# Nanobody design review: signal recognition particle 19 kDa protein

The target is the signal recognition particle 19 kDa protein from the TACK group.

Target sequence: MKDYDRIILWLDYFNSKFSRSCGRRVPTNLAVSSPTLEELVEAAKMLGYEVEAYKAKYPKRNYLESGYISIPKTKSKNAVIKEISKALAQVRGMKRQKS

Starting nanobody, numbered sequentially along the chain: QVQLQESGGGLVQAGGSLRLSCAASGYTEGIRSMGWYRQAPGKEREFVAAIAWDGRTNYADSVKGRFTISRDNAKNTVYLQMNSLKPEDTAVYYCAAARQRGGEITYYWGQGTQVTVSS

Here is the predicted structure of the unmutated complex.
Amino acid sequence: MKDYDRIILWLDYFNSKFSRSCGRRVPTNLAVSSPTLEELVEAAKMLGYEVEAYKAKYPKRNYLESGYISIPKTKSKNAVIKEISKALAQVRGMKRQKS
Amino acid sequence: QVQLQESGGGLVQAGGSLRLSCAASGYTEGIRSMGWYRQAPGKEREFVAAIAWDGRTNYADSVKGRFTISRDNAKNTVYLQMNSLKPEDTAVYYCAAARQRGGEITYYWGQGTQVTVSS
Repeated sequence: MKDYDRIILWLDYFNSKFSRSCGRRVPTNLAVSSPTLEELVEAAKMLGYEVEAYKAKYPKRNYLESGYISIPKTKSKNAVIKEISKALAQVRGMKRQKS
Repeated sequence: QVQLQESGGGLVQAGGSLRLSCAASGYTEGIRSMGWYRQAPGKEREFVAAIAWDGRTNYADSVKGRFTISRDNAKNTVYLQMNSLKPEDTAVYYCAAARQRGGEITYYWGQGTQVTVSS
């Protein structure tokens, strides 16, 4: 099996409490406040990605605890970031209402 | 609008097996993946398993090797085969579907089916 490129997705990319200079990569309306690594992993797994996850401090802002996932690159990183942001919003919201 | 109908829950003794089913209906074009979450009393809802459009599967570590997710040839129904059940597997199991249309992803949830594992 050939090795494929992987992309790294940091929690900071999706955090509505961060500015872009602090690492956010999606518009605030597509971000969630203080996402957890578990939420990010669940979002990616539900979308079918092979996920490796690590707790780590974000580069450039190494005084803040964060984490990232590593998934195989199957499309552009920006496209994946948008998919994950939308799935993450769904994971964050627990559905308690029945249809 | 996607509707999910779960079945197969029930009471089973430890070591036993159950097979959950989830059928999707309505506007099912664009379903990218389907899967299962579960929630035990007093705990957060947790991921159990998912199967993507291309057949790729993901499992929570706690069920790997015991549970198998599959999809029939019609692809609008998924199954969760649960073997070697433990009391810790007791929970309400919710079917979930992720539908992607263009740049939008929407999750749909079933009403849940109770699985109870007695010792």

All structures and binding outcomes here come from computation, not measurement.

## CDR3 and CDR1 around target M46 and L47

If I is replaced by L at position 105, in the binder's CDR3, predicted binding is comparable to that of the start. I105 rests against target L47 and E83, whereas L105 rests against L47, K86 and A87. Binder R45 gains a backbone hydrogen bond to target K95, but binder E104 loses its salt bridge with target K86, so gains and losses may cancel. The start remains the parent sequence, the best design so far and the basis of the next variant.

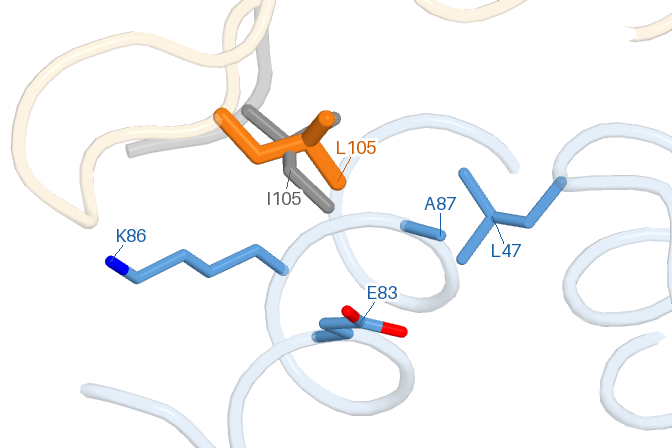
I to L at position 105, with the old side chain gray, the new one orange, and target L47, E83, K86 and A87 blue. Only one of the repeated predictions is pictured each time, with dashes for its possible hydrogen bonds; the text follows the consensus of the predictions, so the two can differ.

In silico, the variant with M to I at position 34 and R to V at position 101 has better affinity than the parent sequence. Residue 34, in CDR1, only grazes target M46 in either form, and residue 101, in CDR3, has no lasting target contact before or after. Elsewhere, binder A98 now packs against target M46, and binder Y107 adds a backbone hydrogen bond to target Q90. The benefit may be indirect and cannot be assigned to either replacement. Both are carried forward.

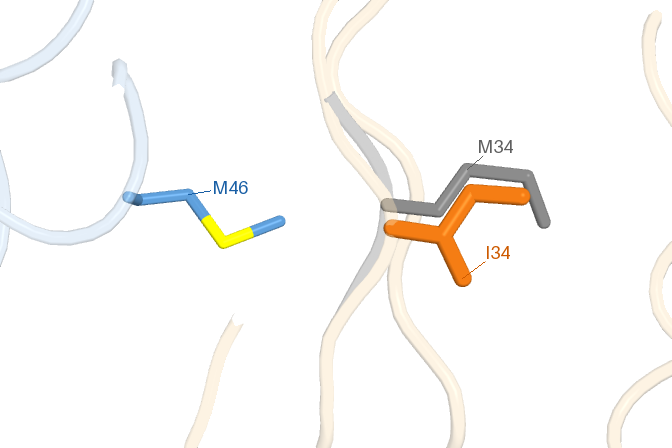
M to I at position 34, beside target M46.

S to L at position 33 is predicted to make the binder far inferior to the parent sequence. The small CDR1 serine hydrogen-bonds to the backbone of target M46, while the variant cannot be placed reliably on the target. Leucine adds bulk and has no hydroxyl, probably a poor match for a site so near the target's main chain. S33 stays.

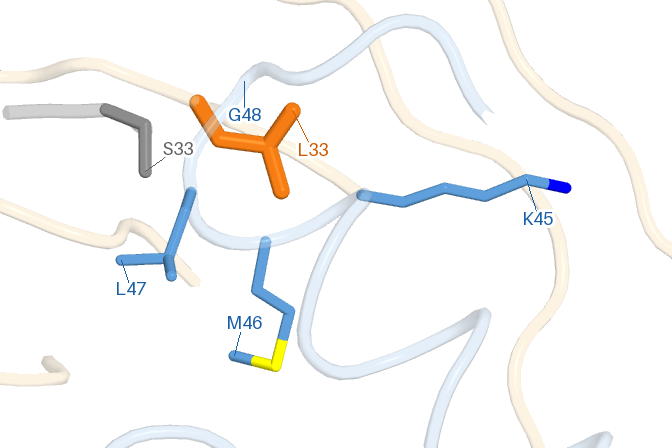
S to L at position 33, with target K45, M46, L47 and G48.

With I to R at position 34 and T to P at position 106, binding is expected to be much poorer. In the parent sequence, I34 just brushes target M46, as T106 in CDR3 does target Q90. The variant has no dependable bound structure, which the loss of such faint contacts does not explain. A charge at a normally inward-facing position or a proline in the loop could distort the binder. Neither is kept.

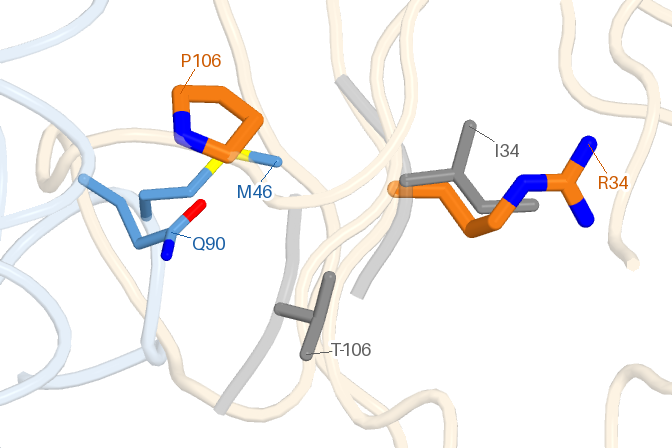
T to P at position 106 and I to R at position 34, laid onto the earlier design's pose near target M46 and Q90.

For R to K at position 32 with Y to L at position 107, computed affinity falls far below that of the parent sequence. Binder R32, in CDR1, packs against target L47, hydrogen-bonds to its backbone and to target Y49, and forms a salt bridge with target E83. Binder Y107, in CDR3, lies against target M46 and Q90. No convincing complex emerges for the variant, which is dropped. Lysine lacks arginine's spread of hydrogen-bond donors and leucine lacks a flat ring, so either could be responsible.

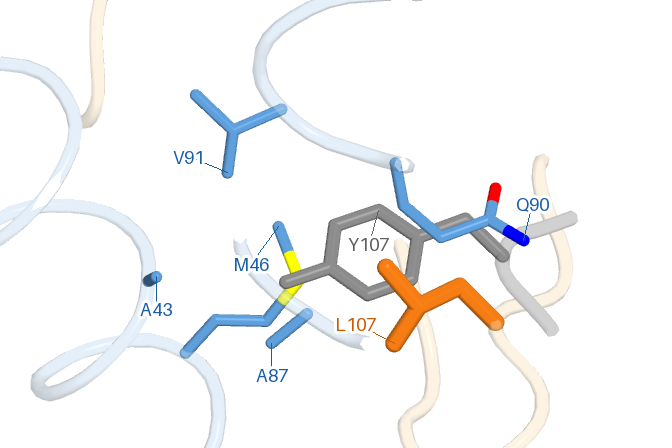
Y to L at position 107, among target A43, M46, A87, Q90 and V91.

Together, I to L at position 34 and Q to H at position 100 leave the binder far inferior in predicted binding. Binder I34 makes only glancing contact with target M46, as does Q100 in CDR3 with target E83, yet the variant's placement becomes uncertain. The contacts do not explain this, and the parent sequence stands.

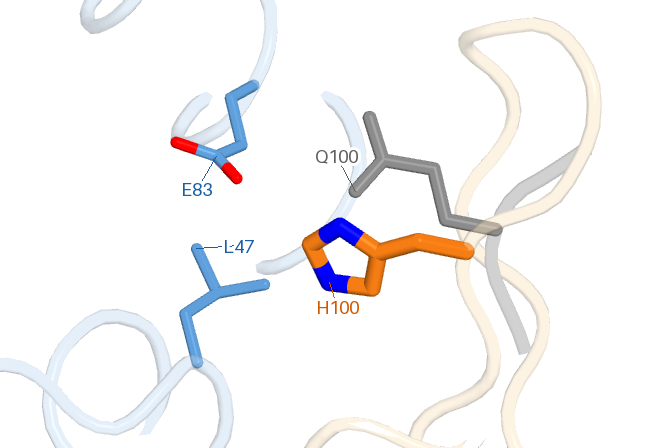
Q to H at position 100, near target L47 and E83.

## The target loop at G48 and Y49

If A to G at position 52 and R to K at position 56 are made, both in CDR2, predicted binding is comparable to that of the parent sequence. Binder R56 packs against target G48 and hydrogen-bonds to its backbone, whereas K56 hardly reaches it. Glycine also gives up the light touch of A52 on the same residue. These contacts seem to contribute little, and the variant is not adopted.

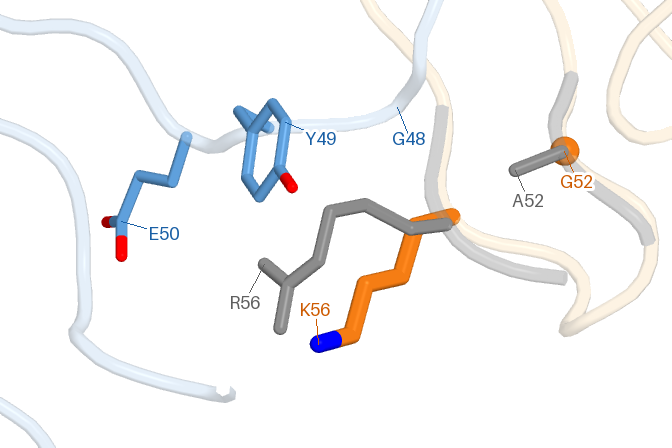
R to K at position 56 and A to G at position 52, with target G48, Y49 and E50.

In silico, R to M at position 32 lowers affinity sharply relative to the parent sequence. No trustworthy binding arrangement remains. Methionine could in principle still pack against target L47, but it cannot reproduce arginine's bonds to the L47 backbone, Y49 and E83. This single replacement suggests that the polar network matters greatly, even with the like charge of target K75 nearby. R32 is retained.

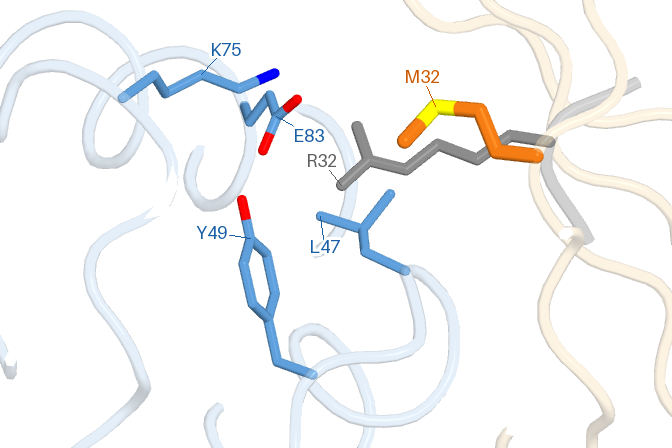
R to M at position 32, with target L47, Y49, K75 and E83.

## CDR3 and its neighbors against the target helices

I to M at position 34 with Y to F at position 107 is expected to leave binding on par with the parent sequence. Residue 34 still only skims target M46. F107 keeps the packing against target M46 and Q90 and the backbone hydrogen bond to Q90, and adds target A87, while binder A98 loses its packing against M46. The ring thus appears to matter more than the tyrosine hydroxyl. The parent sequence keeps I34 and Y107.

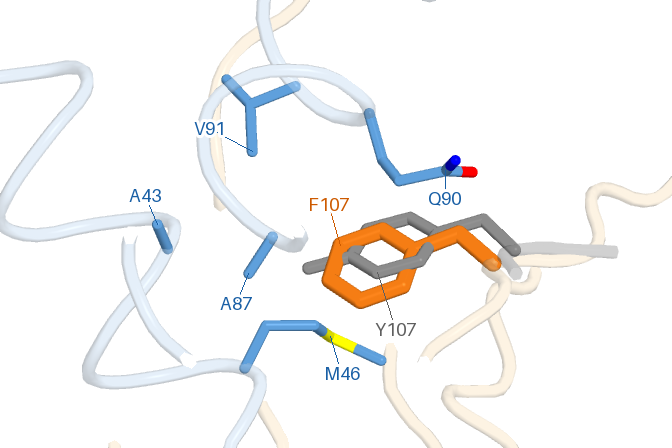
Y to F at position 107, among target A43, M46, A87, Q90 and V91.

If S to F at position 33 is combined with A to S at position 98, modelled binding is much poorer. Both original residues meet target M46, S33 by a hydrogen bond to its backbone and A98 by packing, and the variant finds no well-defined position on the target. Crowding by phenylalanine would agree with the leucine result at position 33, though a polar residue at 98 may contribute. Both replacements are discarded.

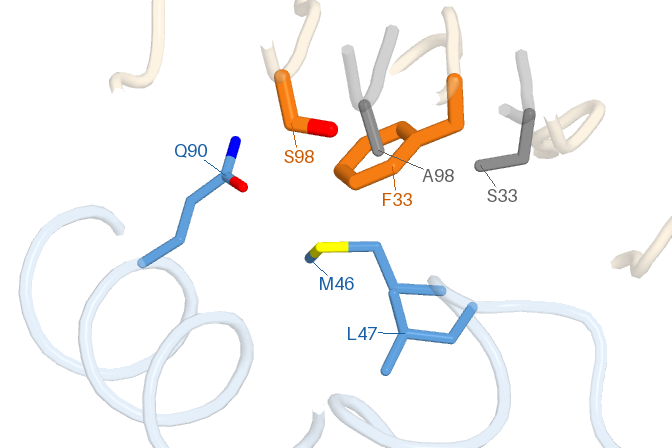
S to F at position 33 and A to S at position 98, with target M46, L47 and Q90.

Made on the parent sequence carrying I34 and V101, I to L at position 105 improves computed affinity. Leucine keeps the packing against target L47 and K86 and trades charged E83 for A87, plausibly a better partner for a hydrocarbon side chain. Binder Y37 shifts from target M94 to V91, and binder A98 eases off target M46. The same replacement is neutral in the starting design, so its value seems to depend on the surrounding sequence. L105 is carried forward.

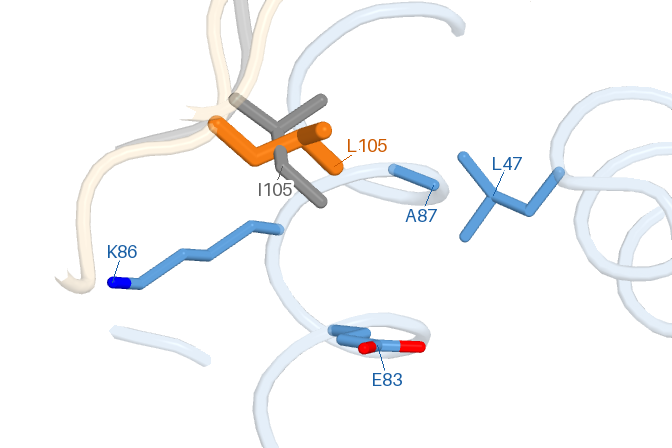
I to L at position 105, with target L47, E83, K86 and A87.

In terms of predicted binding, A to I at position 98 makes the binder inferior to the parent sequence. Isoleucine packs against target M46 and L47, which alanine scarcely reaches. However, binder D61 loses its salt bridge with target K45, and binder Y107 its backbone hydrogen bond to target Q90. Binder Y37 slips from target V91 back to M94, and binder R45 gains a hydrogen bond to target Q97. The added bulk may nudge the whole interface out of place, and A98 stays.

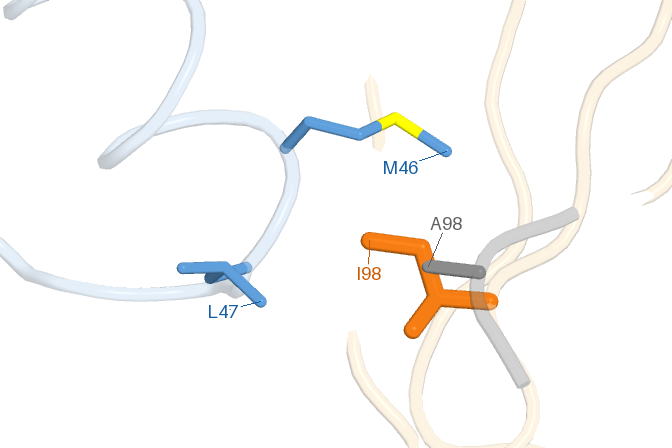
A to I at position 98, beside target M46 and L47.

With Q to R at position 100 and Y to P at position 107, binding is expected to be far poorer. Binder Q100 only brushes target E83, but Y107 now spans target M46, A87, Q90 and V91. The variant yields no reliable complex and is set aside. Proline removes the aromatic ring and constrains a backbone that bonds to Q90, a likely cause, although the effect of R100 cannot be separated.

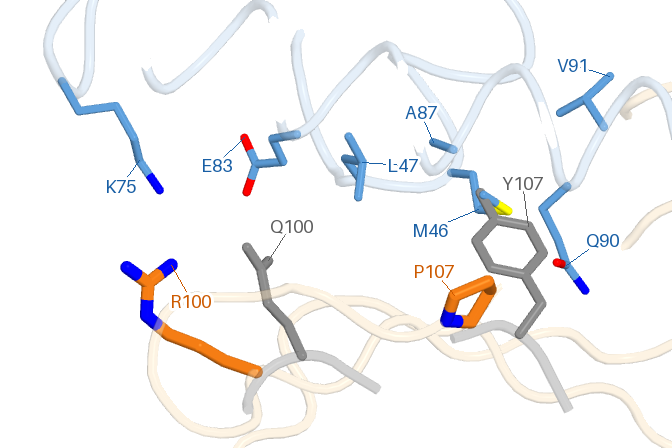
Y to P at position 107 and Q to R at position 100, with target residues including M46, E83, A87, Q90 and V91.

In silico, Y to R at position 107 alone causes a large decline in affinity relative to the parent sequence. Tyrosine covers a mostly nonpolar patch formed by target M46, A87, Q90 and V91, and with arginine the binding geometry is unresolved. A flexible, charged side chain probably suits this patch poorly, consistent with phenylalanine being the only tolerated alternative among those tried. Y107 remains.

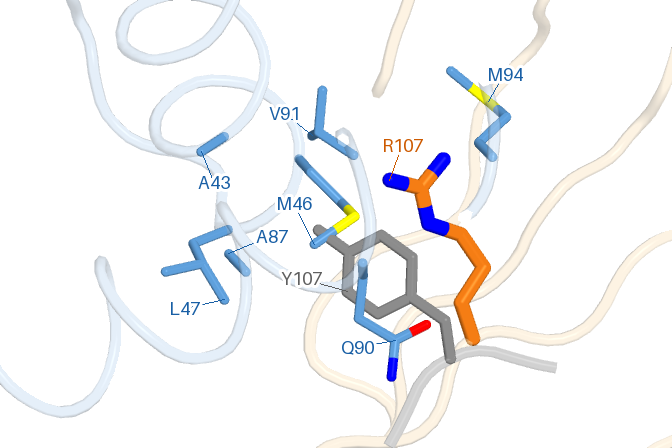
Y to R at position 107, with target A43, M46, L47, A87, Q90, V91 and M94.

## The binder loops around target K45 to Y49

S to T at position 33 with E to D at position 104 is predicted to make the binder far inferior to the parent sequence. T33 keeps the hydrogen bond to the target M46 backbone and adds packing against M46 and L47, while residue 104 only grazes target K86 either way. In the binder framework, F47 loses target M46, E44 loses a salt bridge with target K95, and Y37 moves from target V91 to M94. One extra methyl group at 33 may displace the binder, though D104 could share the blame. Neither is kept.

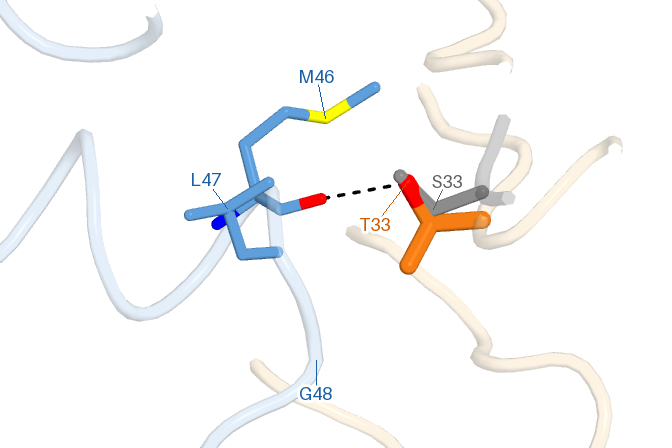
S to T at position 33, with target M46, L47 and G48.

If T to I at position 28 and A to T at position 52 are made, predicted binding is better than that of the parent sequence. Residue 28, in CDR1, has no persistent target contact in either form. In CDR2, T52 lightly touches target L47 as well as G48, which alanine already skims. So small a difference does not explain the gain or show which replacement supplies it. Both join the parent sequence.

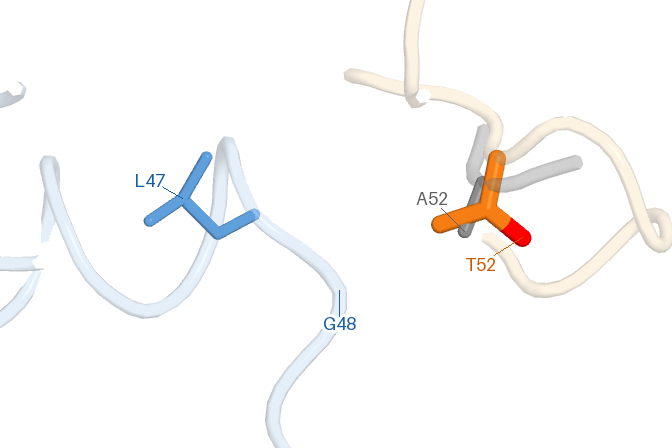
A to T at position 52, beside target L47 and G48.

The variant with I to W at position 34 and A to V at position 98 declines in computed affinity. W34 still makes only marginal contact with target M46, while V98 packs against it. Binder L105 loses target A87 and binder Y107 loses its backbone hydrogen bond to target Q90, although binder E46 is no longer near the like-charged target E38. The pattern echoes isoleucine at 98 and suggests crowding, with tryptophan possibly contributing. The parent sequence is unchanged.

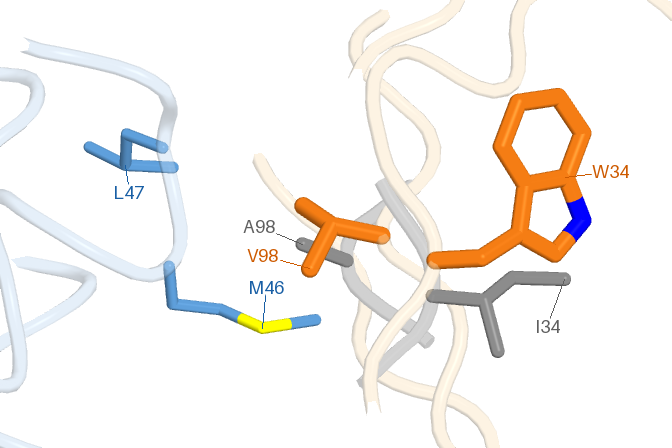
A to V at position 98 and I to W at position 34, with target M46 and L47.

N to W at position 58 with L to D at position 105 is expected to leave binding far inferior to that of the parent sequence. Binder N58, in CDR2, packs against target K45 and hydrogen-bonds to the backbone of K45 and Y49, while L105 sits against target L47, K86 and A87. The variant has no credible bound arrangement and is rejected. Tryptophan probably cannot reproduce the two hydrogen bonds, and aspartate brings charge to a largely nonpolar contact, but their effects are not separated.

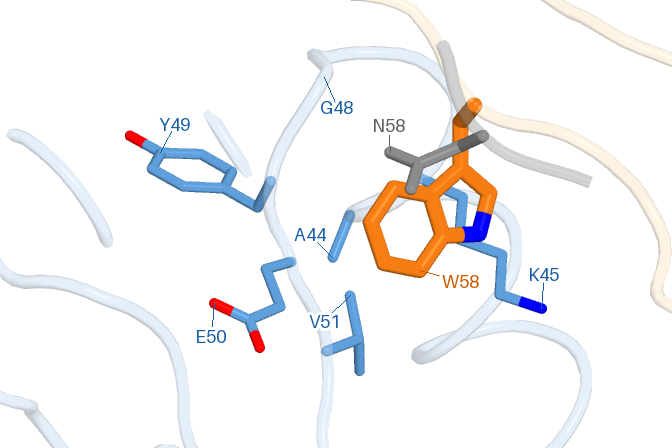
N to W at position 58, with target A44, K45, G48, Y49, E50 and V51.

## The interface as a whole

The best design carries T to I at position 28, M to I at 34, A to T at 52, R to V at 101 and I to L at 105. It is predicted to bind far better than the start, and its interface is modelled with confidence.

Final sequence: QVQLQESGGGLVQAGGSLRLSCAASGYIEGIRSIGWYRQAPGKEREFVAAITWDGRTNYADSVKGRFTISRDNAKNTVYLQMNSLKPEDTAVYYCAAARQVGGELTYYWGQGTQVTVSS

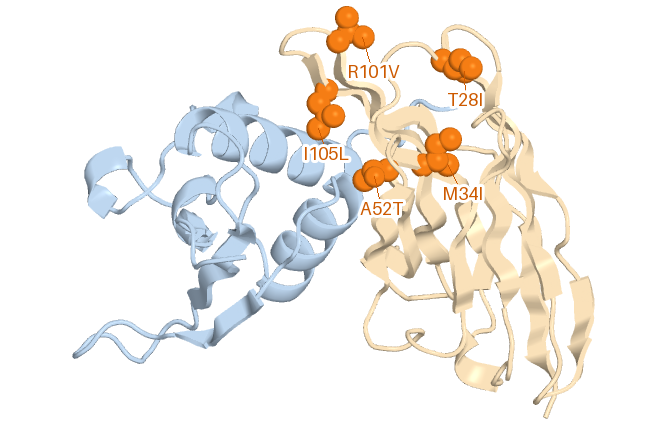
The final complex, with the target pale blue, the binder pale orange and side chains that differ from the start as orange spheres.

The predictions favor a binder that covers target M46, L47, A87 and V91 with nonpolar side chains while hydrogen-bonding to the target backbone from K45 to Y49. On the binder, this means an aromatic ring at 107, tyrosine or apparently phenylalanine, and an aliphatic residue at 105, with leucine preferred once I34 and V101 are present. Arginine at 32 ties together target L47, Y49 and E83, and a small serine at 33 bonds to the target M46 backbone. Binder N58 also looks worth keeping, though it is never varied alone.

Binder Y37, F47, A50 and W109 complete the packing, and binder D61 and E104 form salt bridges with target K45 and K86, respectively. No variant isolates their contributions, or tests the possible repulsion between binder E44 and E46 and target E38, E39 and E42.

The predictions argue against enlarging binder residues 33 or 98, removing the arginine at 32 or the aromatic ring at 107, and probably placing a charge at 105. Extra packing at target M46 is disfavored when it costs contacts elsewhere. Positions with little or no target contact also need care, since variants that change only such positions give both predicted gains and large losses.